# Reshaping a nanobody against a DUF3037 protein

## The starting design

The starting design was a 125-residue nanobody directed at a DUF3037 domain-containing protein from Burkholderiales. Every structure here was predicted, and every binding outcome came from computation on those structures, with nothing measured.

Target sequence: MTALPESSLRYDYAIVRVVPRVERGEFMNVGVIVLCGPANFLACSFEYNRDRLRALDPQLDMDMLDNSLNAFRSACVKGDNSNSRSLRNVFDFLVATRSAVLQVSPVHSGFSRQIDTVVESLMARFVRLP

Starting nanobody: EVQLVESGGGLVQPGGSLRLSCAASGFTVKYYIMAWFRQAPGKEREGVSGIYSGSGVTYYADSVKGRFTISSDNAKNTVYLQMNSLRPEDTAVYYCARSNYANLRRLPSSYFDYWGKGTLVTVSS

Co-folded model of the target and the binder:
């Protein structure tokens, strides 16, 4: 990749995964979280198909999943609105998430001139089916 | 299939109140950021208020804080904007919009993928 010109900002991201049974190591990507400190930007997005998740695990508790994703979204939104916590700290806390059904991928980095497009780009690449 | 239908606009005197409604179909509002935008003639569209009803987190533009209240009725899949102490500068077409993007600090229109057709609010004597 070429060196990025002026106004390009480095961002960190991770992929949020549903892991129905940790011991089996099977998962489905359902969302992303993105931090760009220089742009004062923290955001996440989630999307999944219930039929695909039930095919992965017919016993998956969808209400528990929705509540877990809602808690993740809520922490992200509250962190972004808070004057009392840095966005980096919120991101680091969320990417360390380990719950009964959710895990987060390793953190990766990218560069963008238009941080507003990054969440959608990552959702299209890593979460939605081609 | 995703549709947002605004209602409740009209003519009101300064100091009056209106309640706007946004009836949503084709998705469940509590999983999305829902927001109201407004556009006055000759001006750019601006974010007014947003809500993530899954957690109850809300956002208000400084120009409307203390006067407007956003809320949702998840059973009716509907979002409301209660507008009190209305001023002539609140005159605009008000739009409801949806985003799967979890950020309420700013309401840039580029984060919203579906929009209603709008409802006109006119505040004048």
């Amino acid at each position: 990749m070429t060196a990025l010109p002026e106004s390009s900002l480095r961002y960190d991201y991770a992929i949020v995964r549903v892991v129905p049974r940790v011991e089996r190591g099977e998962f489905m990507n359902v969302g992303v979280i993105v931090l760009c400190g220089p742009a004062n930007f923290l955001a996440c997005s989630f999307e999944y198909n219930r039929d695909r998740l039930r095919a992965l695990d017919p016993q998956l508790d969808m209400d528990m999943l929705d509540n877990s994703l809602n808690a993740f979204r809520s922490a992200c939104v509250k962190g972004d609105n808070s004057n009392s916590r840095s966005l980096r700290n919120v991101f680091d806390f969320l990417v360390a998430t380990r719950s009964a059904v959710l895990q987060v991928s390793p953190v990766h980095s990218g560069f963008s001139r238009q941080i507003d497009t990054v969440v959608e780009s990552l959702m299209a690449r890593f979460v939605r089916l081609p | 299939e995703v549709q947002l239908v605004e209602s409740g606009g009209g003519l009101v005197q300064p100091g009056g109140s209106l309640r706007l409604s946004c009836a949503a179909s084709g998705f469940t509002v509590k999983y999305y950021i829902m927001a109201w935008f407004r556009q006055a003639p000759g001006k750019e569209r601006e974010g007014v208020s947003g809500i993530y009803s899954g957690s109850g987190v809300t956002y208000y533009a400084d120009s409307v804080k203390g006067r407007f209240t956003i809320s949702s009725d998840n059973a009716k899949n509907t979002v409301y904007l209660q507008m009190n102490s209305l001023r002539p500068e609140d005159t605009a077409v008000y739009y409801c919009a949806r985003s799967n993007y979890a950020n309420l600090r700013r309401l840039p229109s580029s984060y919203f993928d579906y929009w209603g057709k709008g409802t006109l609010v006119t505040v004048s004597s």

Numbering runs sequentially along each chain and follows no antibody scheme. The nanobody's CDR1 and CDR2 loops lay along a helical face of the target that includes Asn70, Arg73, Ser74 and Val77. CDR3 hydrogen-bonded to the target strand carrying Leu42, Cys44 and Ser45, and also reached Asp80, Asp116 and Val119.

Each trial changed the binder's sequence, starting from the best design so far, called the template, and was compared with it.

## Trial 1: Leu104 to Gly, Tyr111 to Leu

In CDR3, Leu104 rested on the target's Val77, while Tyr111 lay against Phe41 and hydrogen-bonded to Asp116. Predicted binding was essentially unchanged, and the template stayed. Neither replacement kept a steady contact, but the binder's Asn100 gained a hydrogen bond to the target's Arg73. Both original side chains seemed dispensable at this stage.

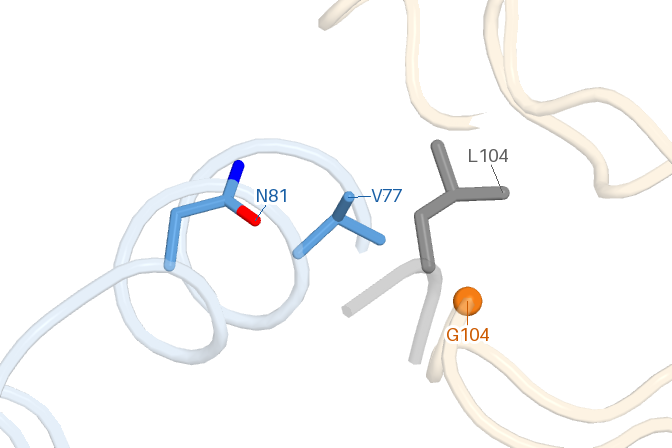
Leu104 to Gly near Val77 and Asn81, with the old side chain gray, the new residue orange and target residues blue. The close-ups each come from a single predicted structure, whose polar contacts are dashed; some don't hold up in repeat predictions, and the text doesn't count them.

## Trial 2: Ala102 to Arg, Leu104 to Phe

Ala102 in CDR3 paired backbone to backbone with the target's Cys44, and Leu104 touched Val77. With both enlarged, predicted binding was weaker, and the pair was dropped. The variant had no reliable pose. Arginine may have crowded the strand pairing, though the phenylalanine could also have been responsible.

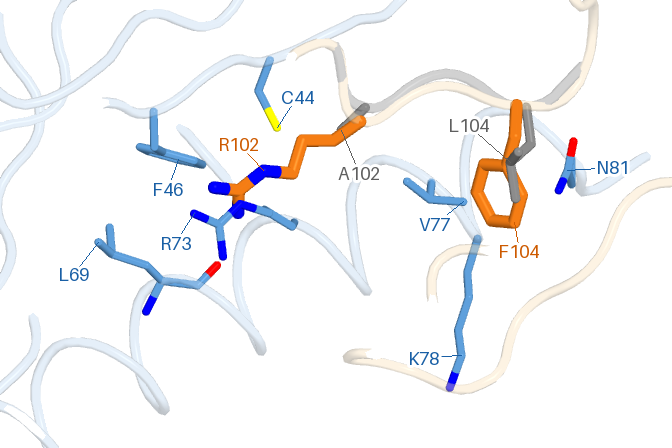
Ala102 to Arg and Leu104 to Phe, laid onto the template's pose near Cys44, Arg73 and Val77.

## Trial 3: Ser55 to Arg, Asn100 to Ser

Ser55 in CDR2 touched the target's Ser74, and the backbone of Asn100 in CDR3 bonded to Ser45. These changes weakened predicted binding and were not kept. The binder could not be placed with confidence, so no contacts were available to explain the loss.

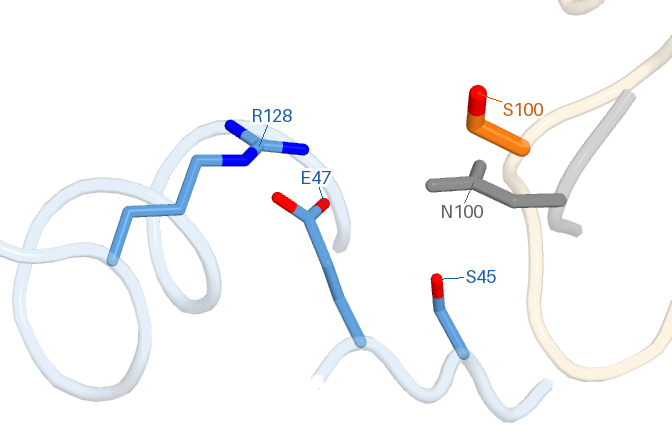
Asn100 to Ser, laid onto the template's pose near Ser45, Glu47 and Arg128.

## Trial 4: Tyr101 to Arg

Tyr101 in CDR3 covered the target's Val119. Predicted binding was weaker with arginine, so tyrosine stayed. The pose became uncertain, plausibly because a flexible, charged side chain covers a nonpolar patch less well than a ring.

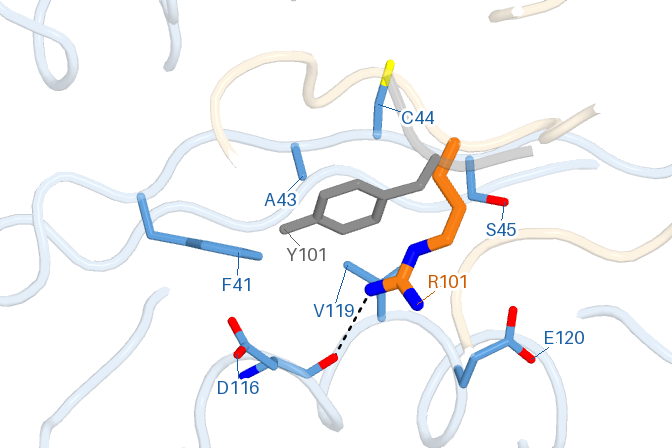
Tyr101 to Arg near Ser45, Val119 and Glu120.

## Trial 5: Ala102 to Ile, Arg105 to Tyr

Ala102 sat against the target's Cys44, while Arg105 in CDR3 formed a salt bridge with Asp80 and hydrogen bonds around Asp80 and Asn81. The result was weaker predicted binding, and the template stood. No dependable pose emerged. Either a branched side chain beside the strand or the loss of the positive charge could have accounted for this.

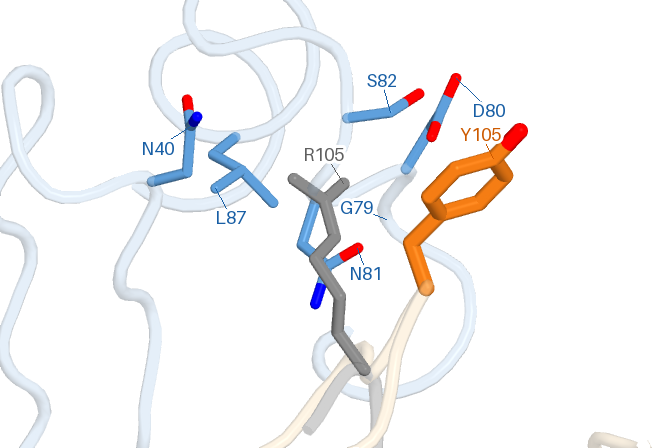
Arg105 to Tyr near Asp80 and Asn81.

## Trial 6: Tyr52 to Leu, Pro108 to Leu

Tyr52 in CDR2 hydrogen-bonded to the target's Asn70 and leaned on Arg73 and Ser74, whereas Pro108 in CDR3 had no steady partner. Predicted binding grew stronger, and this variant became the template.

Leu52 kept Arg73 and Ser74, and Leu108 reached Asp116, although the binder's Asn103 lost its bond to the Leu42 backbone. The gain may have come from a better fit on the helix, the added CDR3 contact, or both.

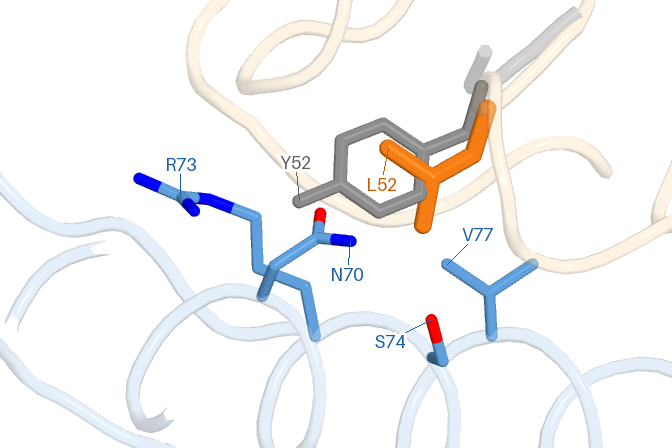
Tyr52 to Leu near Asn70, Arg73, Ser74 and Val77.

## Trial 7: Asn100 to Tyr

In the new template, Asn100 hydrogen-bonded to the target's Ser45 and the Phe46 backbone. Tyrosine left predicted binding about level and was not adopted. It kept the backbone bond to Ser45 and bonded to Glu120 and Arg128, apparently trading one set of polar contacts for another of similar worth.

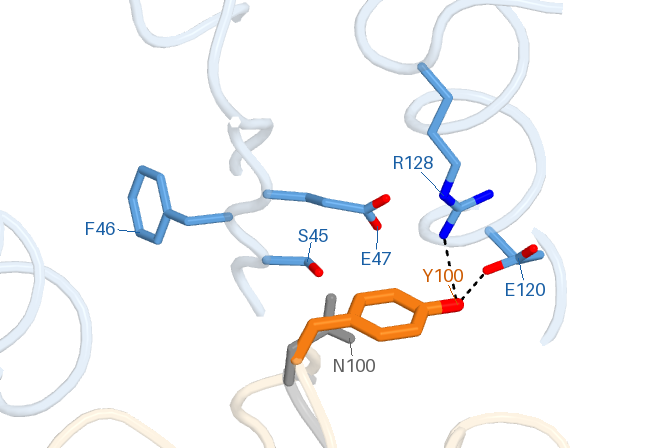
Asn100 to Tyr near Ser45, Phe46, Glu120 and Arg128.

## Trial 8: Asn103 to Phe

Asn103 in CDR3 only grazed the target's Phe41, Leu42, Ala43, Val77 and Asp80. Predicted binding became much stronger, and the change was carried forward.

The new ring settled against Phe41 and Ala43. It probably buried a nonpolar patch that asparagine had left poorly covered, outweighing a lost hydrogen bond from the binder's Arg106 to the Ala39 backbone.

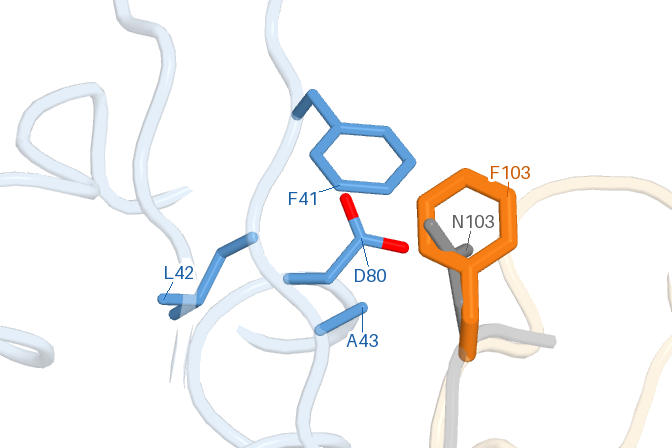
Asn103 to Phe near Phe41, Leu42, Ala43 and Asp80.

## Trial 9: Lys30 to Trp

Lys30 in CDR1 brushed the target's Asn67 and Asn70. Tryptophan made predicted binding much weaker and was discarded. It reached Tyr48 and made a backbone bond to Arg73, but the binder's Tyr31 lost Asn70, and Ala102 shifted its packing from Cys44 to Cys76. The bulky ring seemed to have displaced the binder from a better seat.

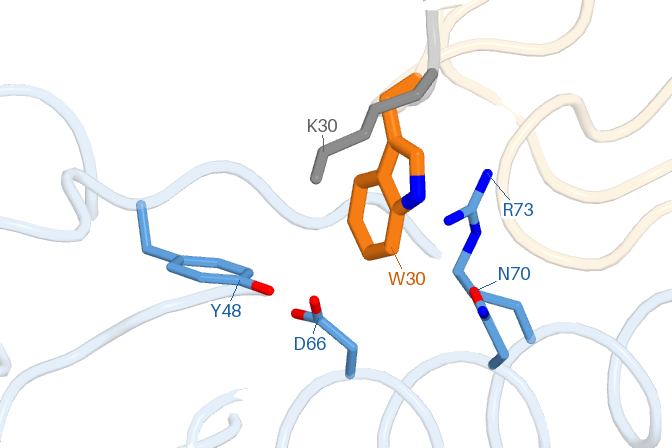
Lys30 to Trp near Tyr48, Asn70 and Arg73, with the old binder laid onto the new pose.

## Trial 10: Tyr31 to Lys, Phe103 to Trp

Tyr31 in CDR1 touched the target's Asp66 and Asn70 and made a backbone bond to Arg73, while Phe103 covered Phe41 and Ala43. Predicted binding was far weaker, and neither change was kept. There was no trustworthy pose. Tryptophan may have been too large for the patch, but its effect could not be separated from the lysine's.

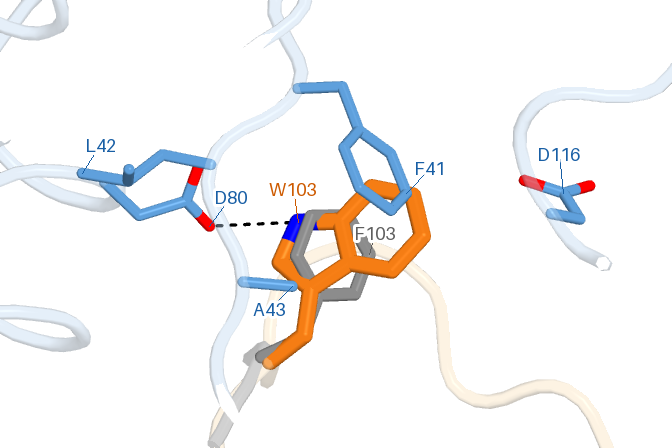
Phe103 to Trp near Phe41, Ala43 and Asp80.

## Trial 11: Tyr31 to Phe

This change removed only the hydroxyl from the ring lying against the target's Asp66 and Asn70. Predicted binding held steady, as did the template. Phenylalanine reproduced the contacts, including the backbone bond to Arg73, suggesting that the hydroxyl added little.

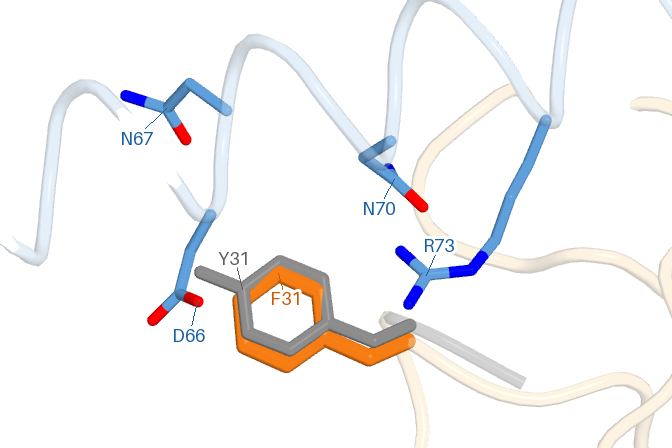
Tyr31 to Phe near Asp66, Asn70 and Arg73.

## Trial 12: Val57 to Tyr, Leu104 to Ala

Val57 in CDR2 rested on the target's Val77 and Lys78, while Leu104 by now scarcely reached Val77. Weaker predicted binding followed, and the pair was set aside.

Tyr57 kept only Val77, and Ala104 touched Gly79 and bonded to the Leu42 backbone. Meanwhile the binder's Ala102 lost its packing against Cys44 and Phe103 lost Phe41, so a shift of CDR3 was the likely cost.

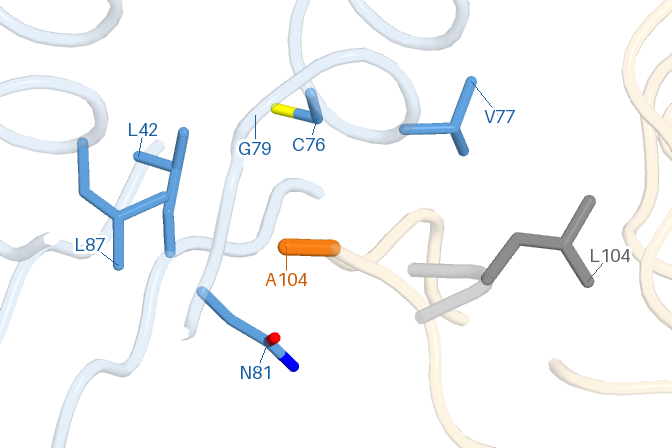
Leu104 to Ala near Leu42, Val77 and Gly79, with the old binder laid onto the new pose.

## Trial 13: Tyr31 to Gln, Ser55 to Ala

Tyr31 contacted the target's Asp66, Asn70 and Arg73, and Ser55 touched Ser74. Together the changes gave stronger predicted binding and a new template.

Gln31 kept only Asn70, while Ala55 touched both Ser74 and Lys78. Elsewhere, the binder's Leu52 lost Arg73 and Val57 lost Lys78. These contacts did not clearly explain the gain, and neither change could be credited alone.

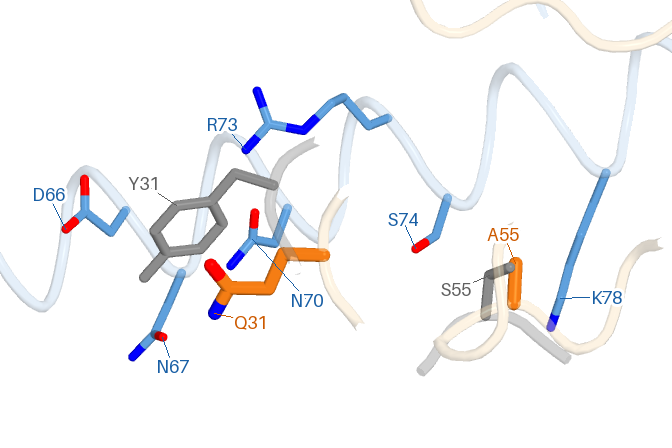
Tyr31 to Gln and Ser55 to Ala near Asp66, Asn70, Ser74 and Lys78.

## Trial 14: Asn100 to His, Tyr111 to Leu

Asn100 made a backbone bond to the target's Ser45, and Tyr111 lay against Asp116 and bonded to its backbone. Predicted binding came out much weaker, so the template was retained.

His100 kept the Ser45 bond, while Leu111 touched Asp116 without bonding. The binder's Arg106 lost its salt bridge to Asp116, and Gln31 and Ala55 lost helix contacts. Since Leu111 had been tolerated in trial 1, the cost may have come from the histidine or the changed template.

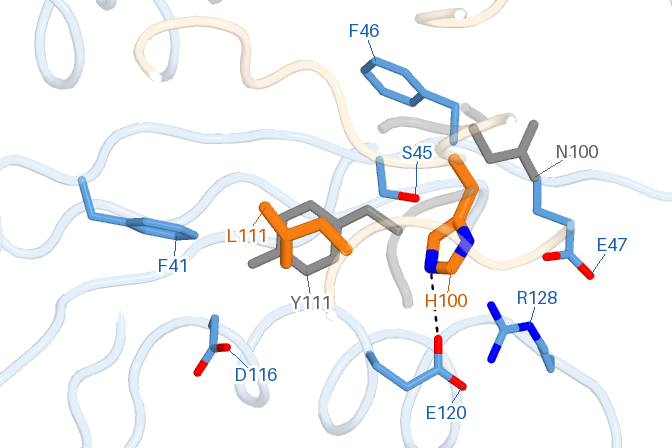
Asn100 to His and Tyr111 to Leu near Phe41, Ser45 and Asp116.

## Trial 15: Asn100 to Tyr, Tyr101 to Arg

Asn100 bonded to the target's Ser45, while Tyr101 covered Val119 and bonded to the Glu120 backbone. The combination greatly weakened predicted binding and was dropped. No convincing pose remained. Arg101 was the likelier cause, having been costly alone where Tyr100 had been neutral.

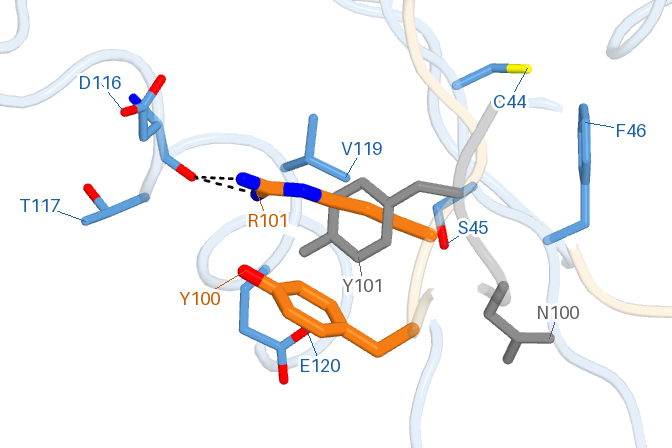
Asn100 to Tyr and Tyr101 to Arg near Ser45, Val119 and Glu120.

## Trial 16: Ala55 to Gly, Tyr111 to Arg

Ala55 touched the target's Ser74 and Lys78, and Tyr111 engaged Asp116. Predicted binding was much weaker, leaving the template in place.

Gly55 made a backbone bond to Ser74, and Arg111 touched Phe41 and formed a salt bridge with Asp116. However, the binder's Phe103 lost both Phe41 and Ala43. The new charge pair probably could not repay that lost nonpolar packing.

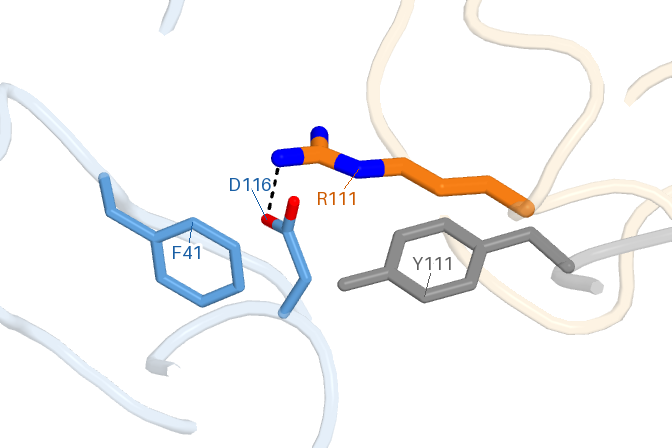
Tyr111 to Arg near Phe41 and Asp116.

## Trial 17: Ala102 to Gly

Ala102 paired with the backbone of the target's Cys44 and was enclosed by Cys44, Arg73 and Cys76. Removing its methyl group made predicted binding stronger, and this design became the template.

Gly102 kept the backbone pairing. In CDR1, Gln31 gained bonds to Asn70 and Arg73, and Tyr32 met Arg73, although Asn100 lost its Ser45 bond. Glycine likely let the binder sit closer in a tight space, consistent with the setbacks in both trials that enlarged this residue.

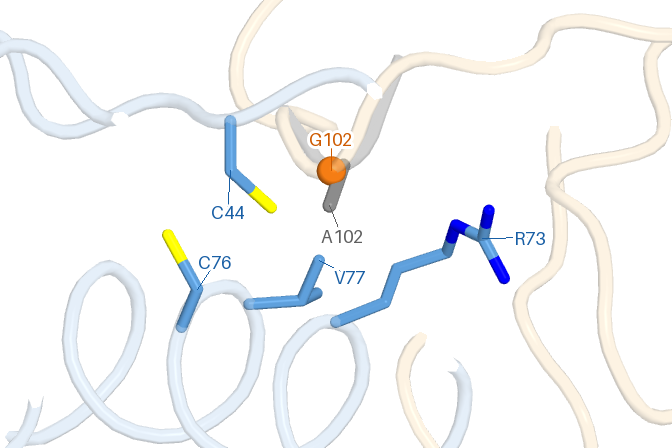
Ala102 to Gly near Cys44, Arg73 and Cys76.

## Trial 18: Phe103 to Asn

Phe103 lay against the target's Phe41, Ala43 and Asp80. Restoring asparagine left predicted binding far weaker, so phenylalanine stayed. Asn103 touched Ala43 and bonded to the Leu42 backbone, and the binder's Arg106 regained its Ala39 bond and touched Phe41. These contacts apparently could not replace the ring.

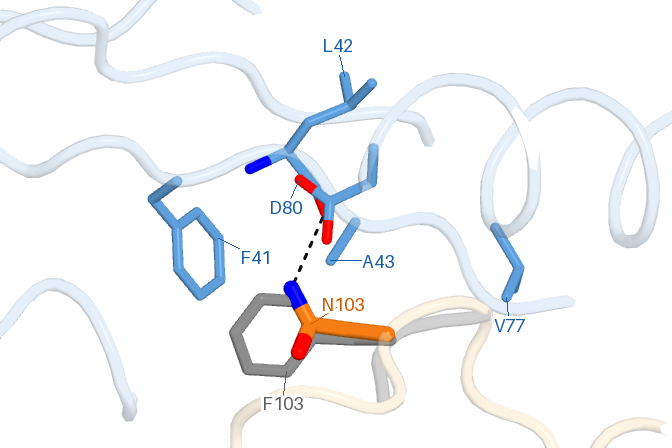
Phe103 to Asn near Phe41, Leu42, Ala43 and Asp80.

## The final design

The best design came from trial 17, with a confidently modelled interface and much stronger predicted binding than the start. It carried Tyr31 to Gln, Tyr52 to Leu, Ser55 to Ala, Ala102 to Gly, Asn103 to Phe and Pro108 to Leu.

Final nanobody: EVQLVESGGGLVQPGGSLRLSCAASGFTVKQYIMAWFRQAPGKEREGVSGILSGAGVTYYADSVKGRFTISSDNAKNTVYLQMNSLRPEDTAVYYCARSNYGFLRRLLSSYFDYWGKGTLVTVSS

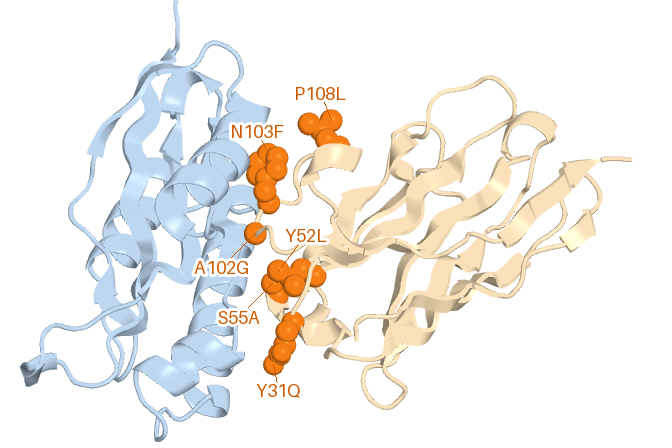
The whole final complex, with the target pale blue, the binder pale orange and side chains that differ from the start as orange spheres.

## What this target wants from a binder

The predictions favored a CDR3 fitted closely to the target's strand. Single changes supported Phe103 over Phe41 and Ala43, Gly102 paired with the Cys44 backbone, and Tyr101 over Val119. The final model also placed the binder's Arg105 and Arg106 in salt bridges with Asp80 and Asp116, with Leu108 and Tyr111 beside Asp116, though none of these was tested alone.

Along the target's helix, the predictions favored polar Gln31 at Asn70 and modest nonpolar side chains at binder positions 52, 55 and 57, facing Arg73 through Lys78. That evidence came largely from paired changes.

They disfavored tryptophan at binder position 30, arginine at 101, asparagine at 103 and, less certainly, bulk at 102. New hydrogen bonds or salt bridges did not rescue predicted binding when Phe103 lost its nonpolar seat.